Designing a minibinder for a prophage transcriptional regulator

The binder covers a patch of target strands, where nonpolar side chains lie beside polar and acidic ones, together with loops at both ends of the chain. The target is the Cro/CI family transcriptional regulator of prophage MuSo1, from an unclassified Marinomonas, and the sequence may represent just one domain.

Target sequence: MTLDSNSRDIAMYARGDSMEPTIYSGDSLVIDKTMSSVTSDGGIYVINYDGELFVQRVQKQFHGTVEITSDNKNYGDIVIPSSDLNTLRIIGRVVWSGHPMI

The starting design is a helical minibinder of 93 residues: SKLDDALYRQELRTLLDILNYLADNGERDPDMFLRVLKAILNVVKNNPSLYDEAEKRIDKISKKVEDDKELKELIDEMKKRLKELKKEFEKAQ

Backbone model:
């Protein structure tokens, strides 16, 4: 049997347009909470930044810097130096997204 | 608490919506189907108020995958697990 209740995945709906055209408001997301460390590959994460939750592209840079970017280029980017990383908590990585049928 | 119940019910409904989307045969993804089933089971395991809604929705989704042996086997196992949880809860009352 492969079906058990051992899961660290959560689901949520995306809100806002900051990740367009990659993710649209109302898209369903599956988040893997075991993936709570940023890598250099530029994945999409649910983050707590300064007390607020966001779905953003997050990339580890050289010198321990972390860049938070929006795929919608109408939004600005945030660069967090290694000395300020305590303001950022990674909740998990988005591992699936789907646009609901209309 | 009432707040906790609402949060768990919303999580269940979001996961069921994803499972339903995966069952609609847009893009076959049995690995994600299993992951979503596990997440559903994790949510309902300790929240008996959610059993009936989960059973009803899983039955509806089951009809969408009747022609897919692998997904049907996963759904049939999910139905079995929900019945076992419901029996255990009723026995403890």
């Amino acid at each position: 049997m492969t079906l058990d209740s051992n899961s660290r995945d959560i689901a949520m709906y995306a809100r806002g347009d900051s990740m367009e055209p990659t993710i649209y408001s109302g898209d369903s997301l599956v988040i893997d909470k075991t993936m709570s460390s940023v890598t250099s590959d530029g994945g999409i994460y649910v983050i707590n930044y300064d007390g607020e939750l966001f779905v953003q592209r997050v990339q580890k840079q050289f010198h321990g810097t972390v860049e938070i970017t929006s795929d919608n280029k109408n939004y600005g980017d945030i660069v967090i130096p290694s000395s300020d990383l305590n303001t950022l908590r990674i909740i998990g990585r988005v591992v699936w997204s789907g646009h609901p049928m209309i | 608490s009432k707040l906790d119940d609402a949060l768990y019910r919303q999580e269940l409904r979001t996961l069921l919506d994803i499972l339903n989307y995966l069952a609609d045969n847009g893009e076959r993804d049995p690995d994600m189907f299993l992951r979503v089933l596990k997440a559903i089971l994790n949510v309902v395991k300790n929240n008996p108020s959610l059993y009936d809604e989960a059973e009803k929705r899983i039955d509806k989704i089951s009809k969408k995958v009747e022609d897919d042996k692998e997904l049907k086997e996963l759904i049939d196992e999910m139905k079995k697990r929900l019945k076992e949880l419901k029996k255990e809860f009723e026995k403890a009352q």

All structures here are models, and every effect on binding is a computed judgment of the predicted interface, not a measurement. Each trial makes replacements in the best binder so far, called the parent, and they are carried forward only if the prediction improves.

Q: In the binder's first helix, I18 rests against target S28, V30 and W96, and L22 also meets W96. What does I18→W + L22→Y do?

A: Predicted binding is greatly reduced, and the model cannot place the binder with confidence. The two large rings may not fit against the target's strands, though either could be responsible.

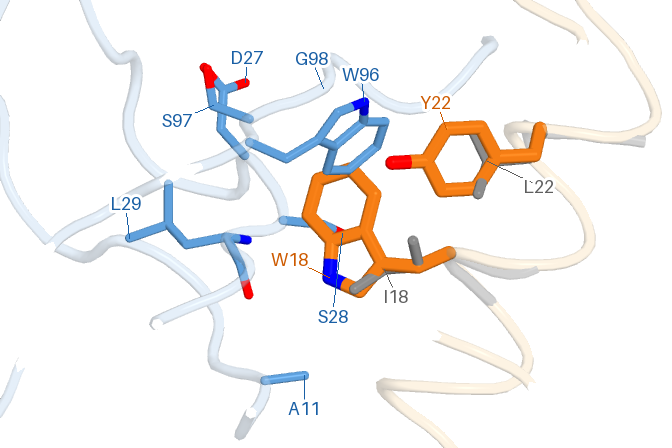
I18→W + L22→Y laid onto the parent's pose near target S28 and W96, with old side chains gray, new ones orange and target residues blue. In every panel, a dashed line is a polar contact in that particular model; the discussion ignores those that don't recur across predictions.

Q: Binder E11, in the first helix, hydrogen bonds to the backbone of target A11, while L37, in the second, grazes target L3. How does E11→V + L37→Y fare?

A: Predicted binding falls sharply. Y37 settles against target L3, but V11 hardly reaches A11, and binder M32, L41 and M78 lose nonpolar contacts. These scattered losses may outweigh new hydrogen bonds from binder N42 and K45.

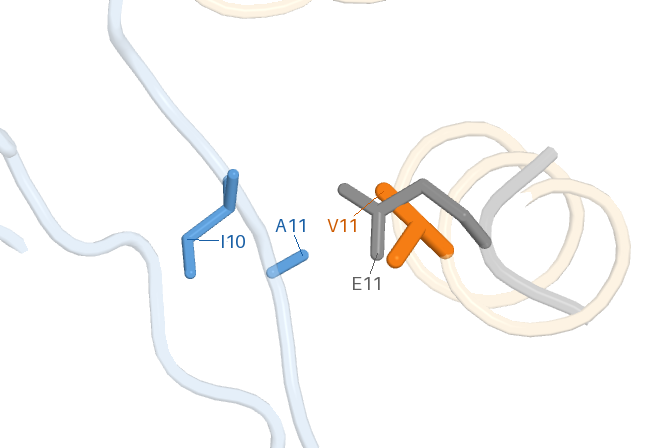
E11→V beside target I10 and A11.

Q: Binder M32, in the second helix, lies across target V30, V95 and W96. R57, in the third, has no lasting target contact. What follows from M32→I + R57→K?

A: Predicted binding is reduced. I32 keeps only target W96, and K57 stays clear of the interface. The likelier cause is isoleucine, which lacks methionine's long, flexible reach.

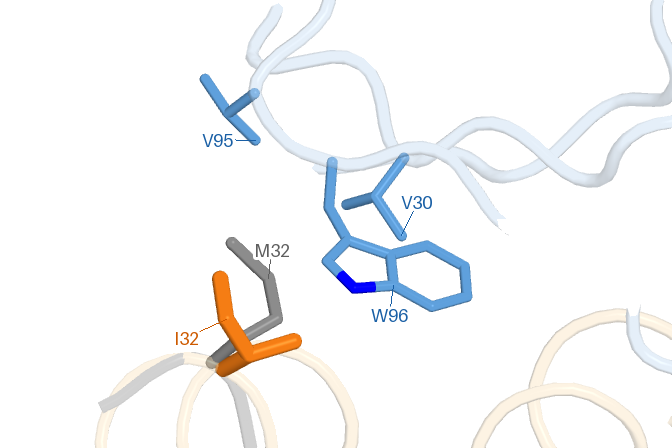
M32→I with target V30, V95 and W96.

Q: Binder L22 touches target W96, and R35, in the second helix, forms salt bridges with target D9 and D32. What happens with L22→V + R35→W?

A: Predicted binding is far weaker, with no reliable placement of the binder. Tryptophan cannot balance the acidic pair, and valine may fall short of W96, so both are plausible causes.

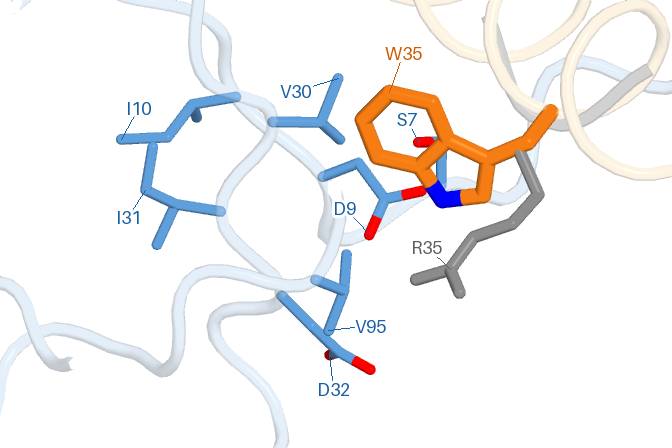
R35→W laid onto the parent's pose near target D9 and D32.

Q: Binder E11 bonds to the target's A11 backbone, and M32 spans target V30, V95 and W96. What is the effect of E11→K + M32→L?

A: Predicted binding is greatly reduced. K11 finds no steady partner, and L32, like isoleucine, retains only target W96. Being nonpolar is apparently not enough at binder position 32, although the lysine may share the blame.

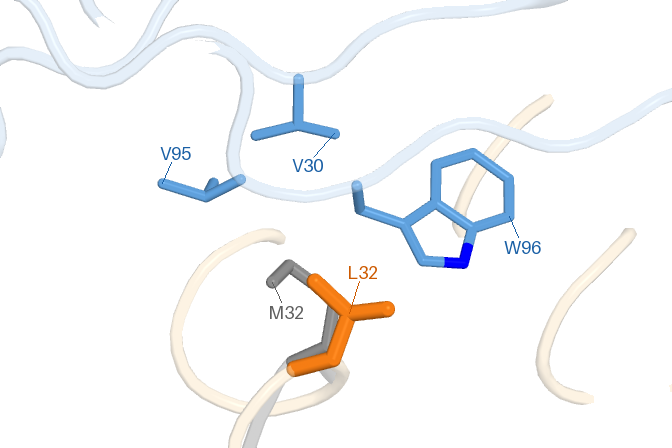
M32→L with target V30, V95 and W96.

Q: Along the first helix, binder E11 holds the target's A11 backbone and T14 sits against target A11 and Y13. What comes of E11→I + T14→V?

A: Predicted binding is improved, and this design becomes the parent. I11 trades the hydrogen bond for contact with target I10, while V14 adds M12 to threonine's partners. Binder I18 loses target V30. Valine resembles threonine with a methyl replacing the hydroxyl, which may suit this nonpolar stretch, but the gain belongs to the pair.

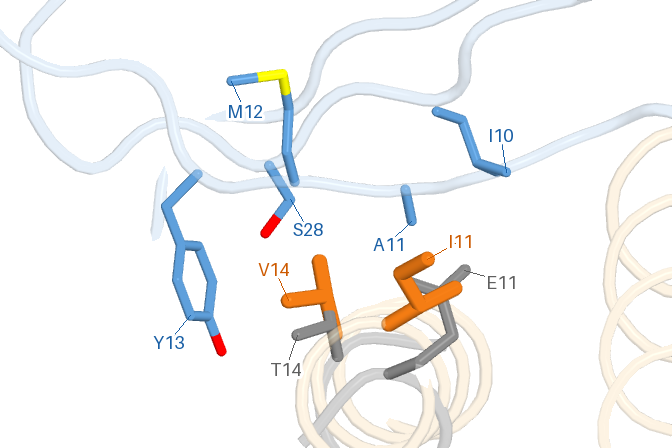
E11→I + T14→V along target I10, A11, M12 and Y13.

Q: Binder I18 now contacts target S28 and W96, and D29, in a binder loop, has no steady target partner. How does I18→Y + D29→L turn out?

A: Predicted binding drops steeply, and the model finds no convincing arrangement. This second aromatic at binder position 18 suggests limited room there, though changing the loop could also matter.

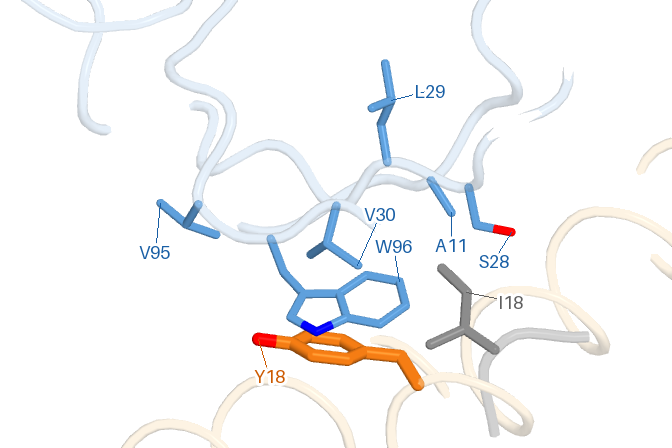
I18→Y near target S28, V30 and W96.

Q: Binder K45, in the second helix, only brushes target S5, and E77, in the fourth, leans on target L3. What does K45→R + E77→N do?

A: Predicted binding is reduced. Yet R45 hydrogen bonds to target S5, and N77 keeps L3 while bonding to the M1 backbone. The contacts do not explain the decline.

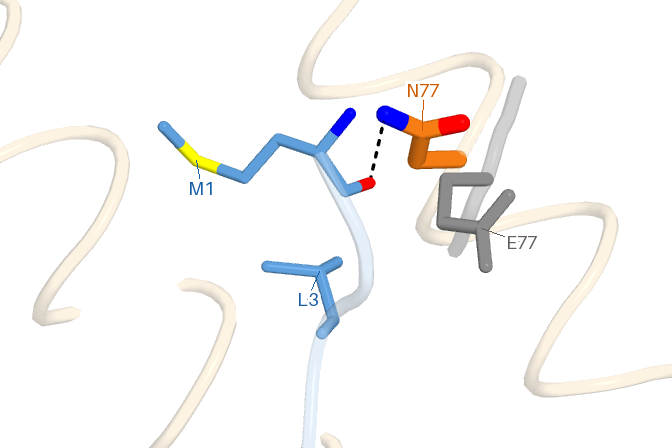
E77→N beside target M1 and L3.

Q: Binder L22 now just skims target W96, while L34, in the second helix, meets target M1 and L3. Where does L22→M + L34→V lead?

A: Predicted binding is essentially unchanged, so the parent stays. M22 makes fuller contact with target W96, V34 largely withdraws, and binder L37 picks up L3. Gains and losses in nonpolar packing may cancel.

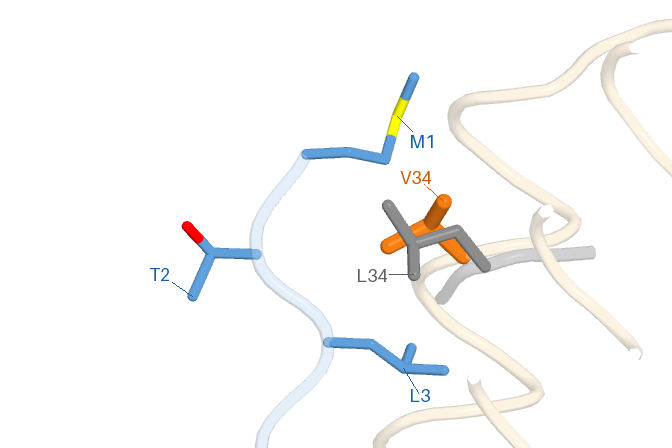
L34→V near target M1, T2 and L3.

Q: Binder K38, in the second helix, lightly touches the target from T2 to S7. R81, in the fourth, hydrogen bonds to the target's L3 backbone. What about K38→M + R81→M?

A: Predicted binding is reduced. Both methionines lie against target L3 and D4, but the backbone bond disappears, as do binder L41's contact with D4 and N42's with S5. Removing two positive charges near an aspartate is probably unfavorable.

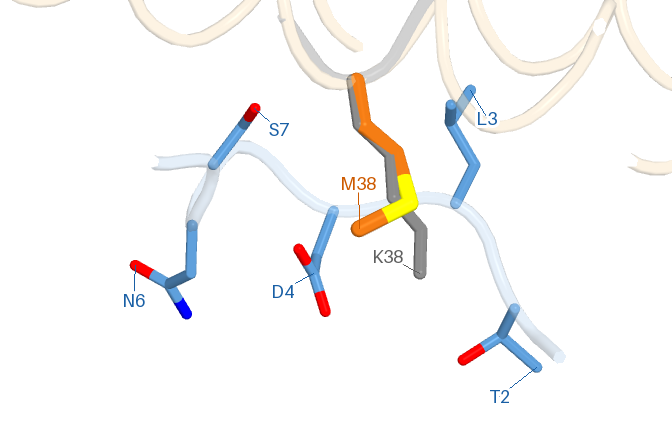
K38→M beside target L3 and D4.

Q: In the second helix, binder A39 is at the fringe of target S7 and D9, and N42 rests on target S5. What results from A39→I + N42→S?

A: Predicted binding suffers a large reduction. I39 presses against target D9 and S42 bonds to the S5 backbone, while binder I11 and V14 lose I10 and M12, respectively. A bulky nonpolar group beside an aspartate may be costly, but the two effects cannot be separated.

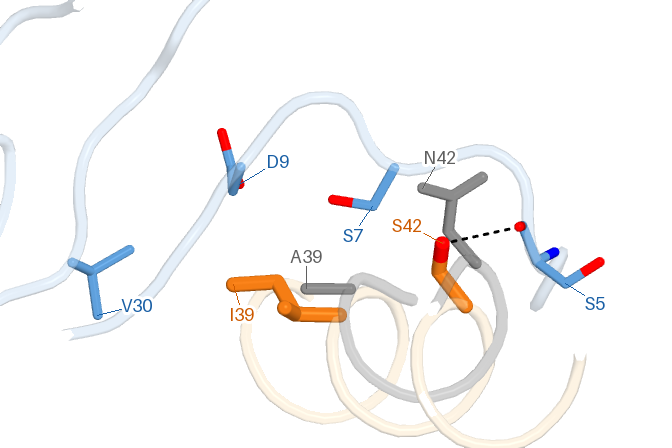
A39→I + N42→S near target S5, S7 and D9.

Q: Binder V14 covers target A11, M12 and Y13, and K38 skirts the target's N-terminal loop. How does V14→L + K38→E compare?

A: Predicted binding is reduced. L14 keeps the same partners, and E38 contacts target L3 and bonds to the D4 backbone. Other contacts come and go, with binder D17 losing its hydrogen bond to target Y13. Leucine may shift the first helix, and glutamate may be repelled by D4.

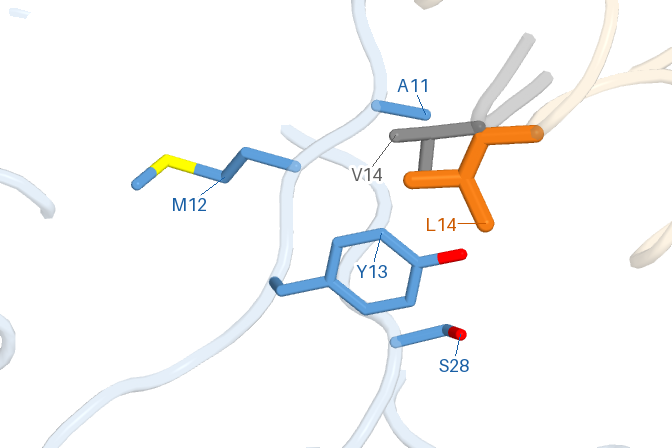
V14→L over target A11, M12 and Y13.

Q: Binder D17, in the first helix, hydrogen bonds to target Y13, and E77 touches target L3. What happens with D17→E + E77→K?

A: The pair reduces predicted binding. E17 preserves the bond to target Y13, and K77 keeps L3 and adds a bond to the M1 backbone. Binder L34 loses L3, but other contacts appear, leaving no clear explanation.

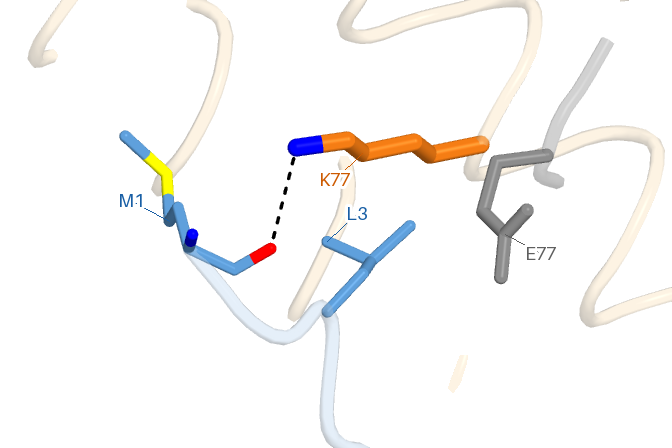
E77→K beside target M1 and L3.

Q: In the first helix, binder I11 contacts target I10, and Y21 lies against target W96 and M101. What is the effect of I11→E + Y21→Q?

A: Predicted binding is improved, making this the new parent, with V14 retained. E11 regains its bond to the target's A11 backbone. Q21 still touches W96 and hydrogen bonds to S28, while binder I18 and L22 close onto V30 and W96, respectively. The slimmer glutamine and the two polar anchors may seat the helix better, though neither replacement is tested alone.

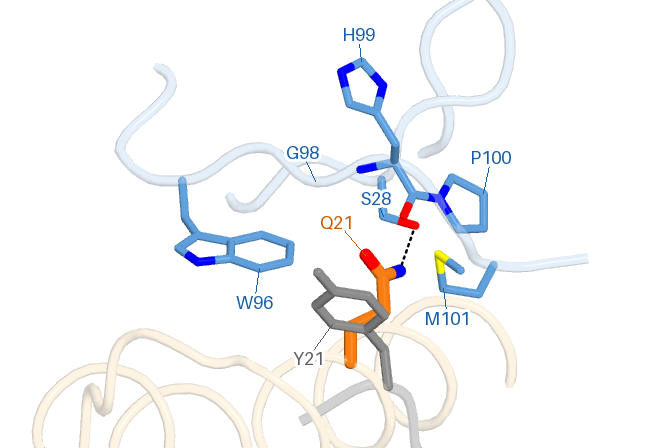
Y21→Q near target S28, W96 and M101.

Q: Binder E11 again bonds to the target's A11 backbone, and K38 now lies along target D4. What does E11→F + K38→N bring?

A: Predicted binding is much lower. F11 makes only glancing contact with target A11. N38 touches L3 and bonds to the D4 backbone, but binder L41 loses both residues and M32 loses V30. Giving up a backbone anchor and a positive charge together may unsettle both helices.

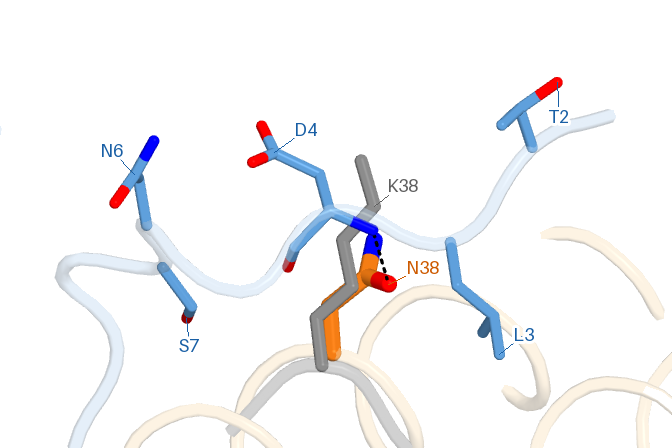
K38→N beside target L3 and D4.

Q: Binder M32 bridges target V30, V95 and W96, while N42 now only grazes target S5 and S7. How does M32→I + N42→S fare?

A: Predicted binding is greatly reduced. I32 again keeps only target W96, and S42 remains peripheral. A new salt bridge from binder K38 to target D4 does not appear to make up for the lost coverage, and serine may add to the cost.

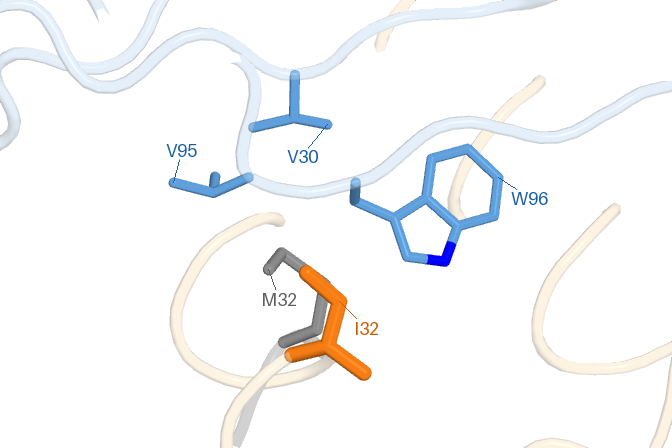
M32→I with target V30, V95 and W96.

Q: Binder I18 sits against target S28, V30 and W96, and K38 against target D4. What follows from I18→T + K38→Y?

A: Predicted binding declines steeply. T18 touches target A11 and S28 but leaves V30 and W96, while Y38 stays by D4. Binder E11 loses its backbone bond, and binder D24 and N25 engage the target's C-terminal loop. Threonine may be too small and polar to hold the helix in position, although tyrosine could contribute.

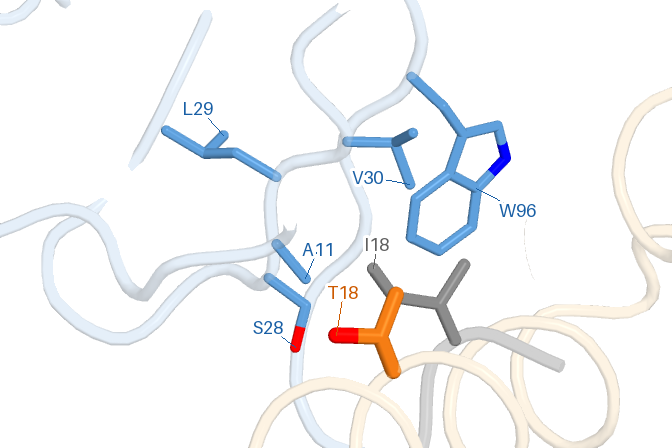
I18→T near target A11, S28, V30 and W96.

Q: Binder E11 hydrogen bonds to the target's A11 backbone, and N42 is at the edge of target S5 and S7. What comes of E11→Q + N42→Y?

A: Predicted binding is about the same, and the parent is kept. Q11 preserves the backbone bond and lies against target I10 and A11, while Y42 stays marginal. An amide can evidently make this bond too, so the negative charge seems dispensable.

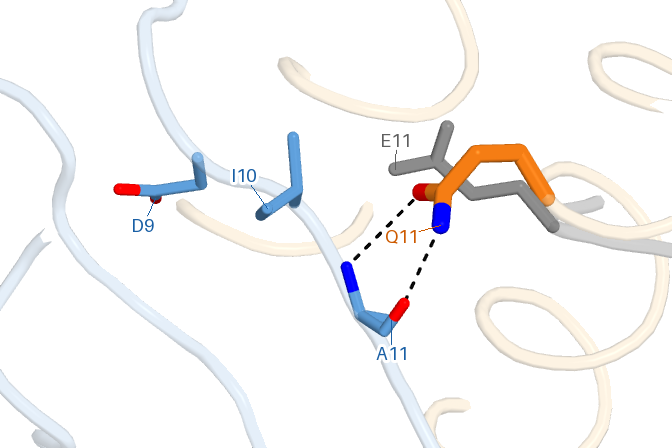
E11→Q beside target I10 and A11.

Q: Binder M32 reaches target V30, V95 and W96, and M78, in the fourth helix, contacts target L3. What does M32→I + M78→A do?

A: Predicted binding is heavily reduced. I32 holds only target W96, A78 scarcely reaches L3, and binder Q21 loses its contact with W96. Shortening both methionines probably weakens two separate nonpolar patches.

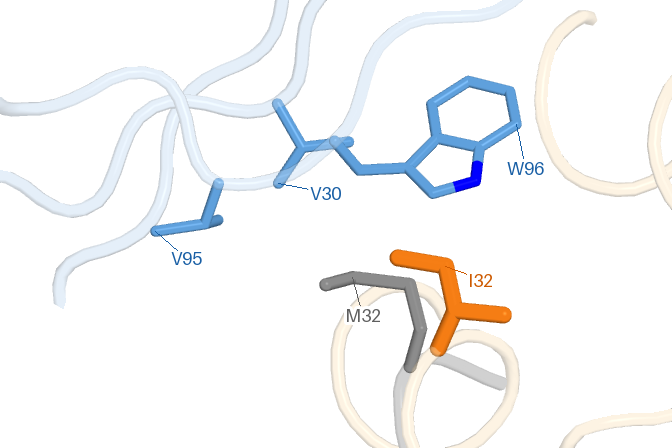
M32→I with target V30, V95 and W96.

The best design overall comes from the I11→E + Y21→Q trial. With E11 restored, it differs from the start only by T14→V + Y21→Q. Its predicted binding is greatly improved over the start, and its modelled interface is confident.

Final sequence: SKLDDALYRQELRVLLDILNQLADNGERDPDMFLRVLKAILNVVKNNPSLYDEAEKRIDKISKKVEDDKELKELIDEMKKRLKELKKEFEKAQ

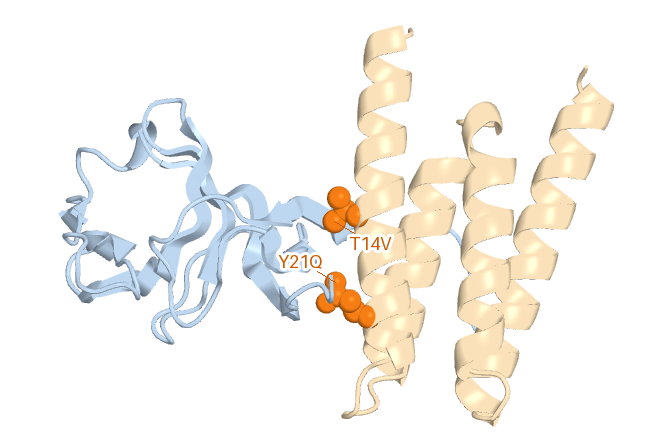
The whole final complex, with the target pale blue, the binder pale orange and the side chains that differ from the start as orange spheres.

What does this target want from a binder? Since replacements come in pairs, preferences at single positions are inferences. Over target V30, V95 and W96, the predictions favor a long, flexible methionine at binder position 32 and a medium-sized nonpolar isoleucine at 18, supported by leucine or perhaps methionine at 22. They disfavor isoleucine or leucine at 32, and aromatics or threonine at 18.

Along target A11 to Y13, they favor compact nonpolar contact from binder V14 and L15, with hydrogen bonds around it: glutamate or glutamine at 11 to the A11 backbone, D17 to Y13, and Q21 to S28. Isoleucine at 11 also appears in an improved pair, so that bond is not indispensable.

Near the target's acidic residues, the predictions favor keeping positive charge, with binder R35 facing D9 and D32, and K38 beside D4. Target L3 is held by the nonpolar binder residues L34, L41 and M78, by contact with E77, and by a backbone hydrogen bond from R81. Extra hydrogen bonds to this N-terminal loop repeatedly appear in designs with reduced predicted binding, so the predictions give no reason to pursue them at the expense of packing over the strands.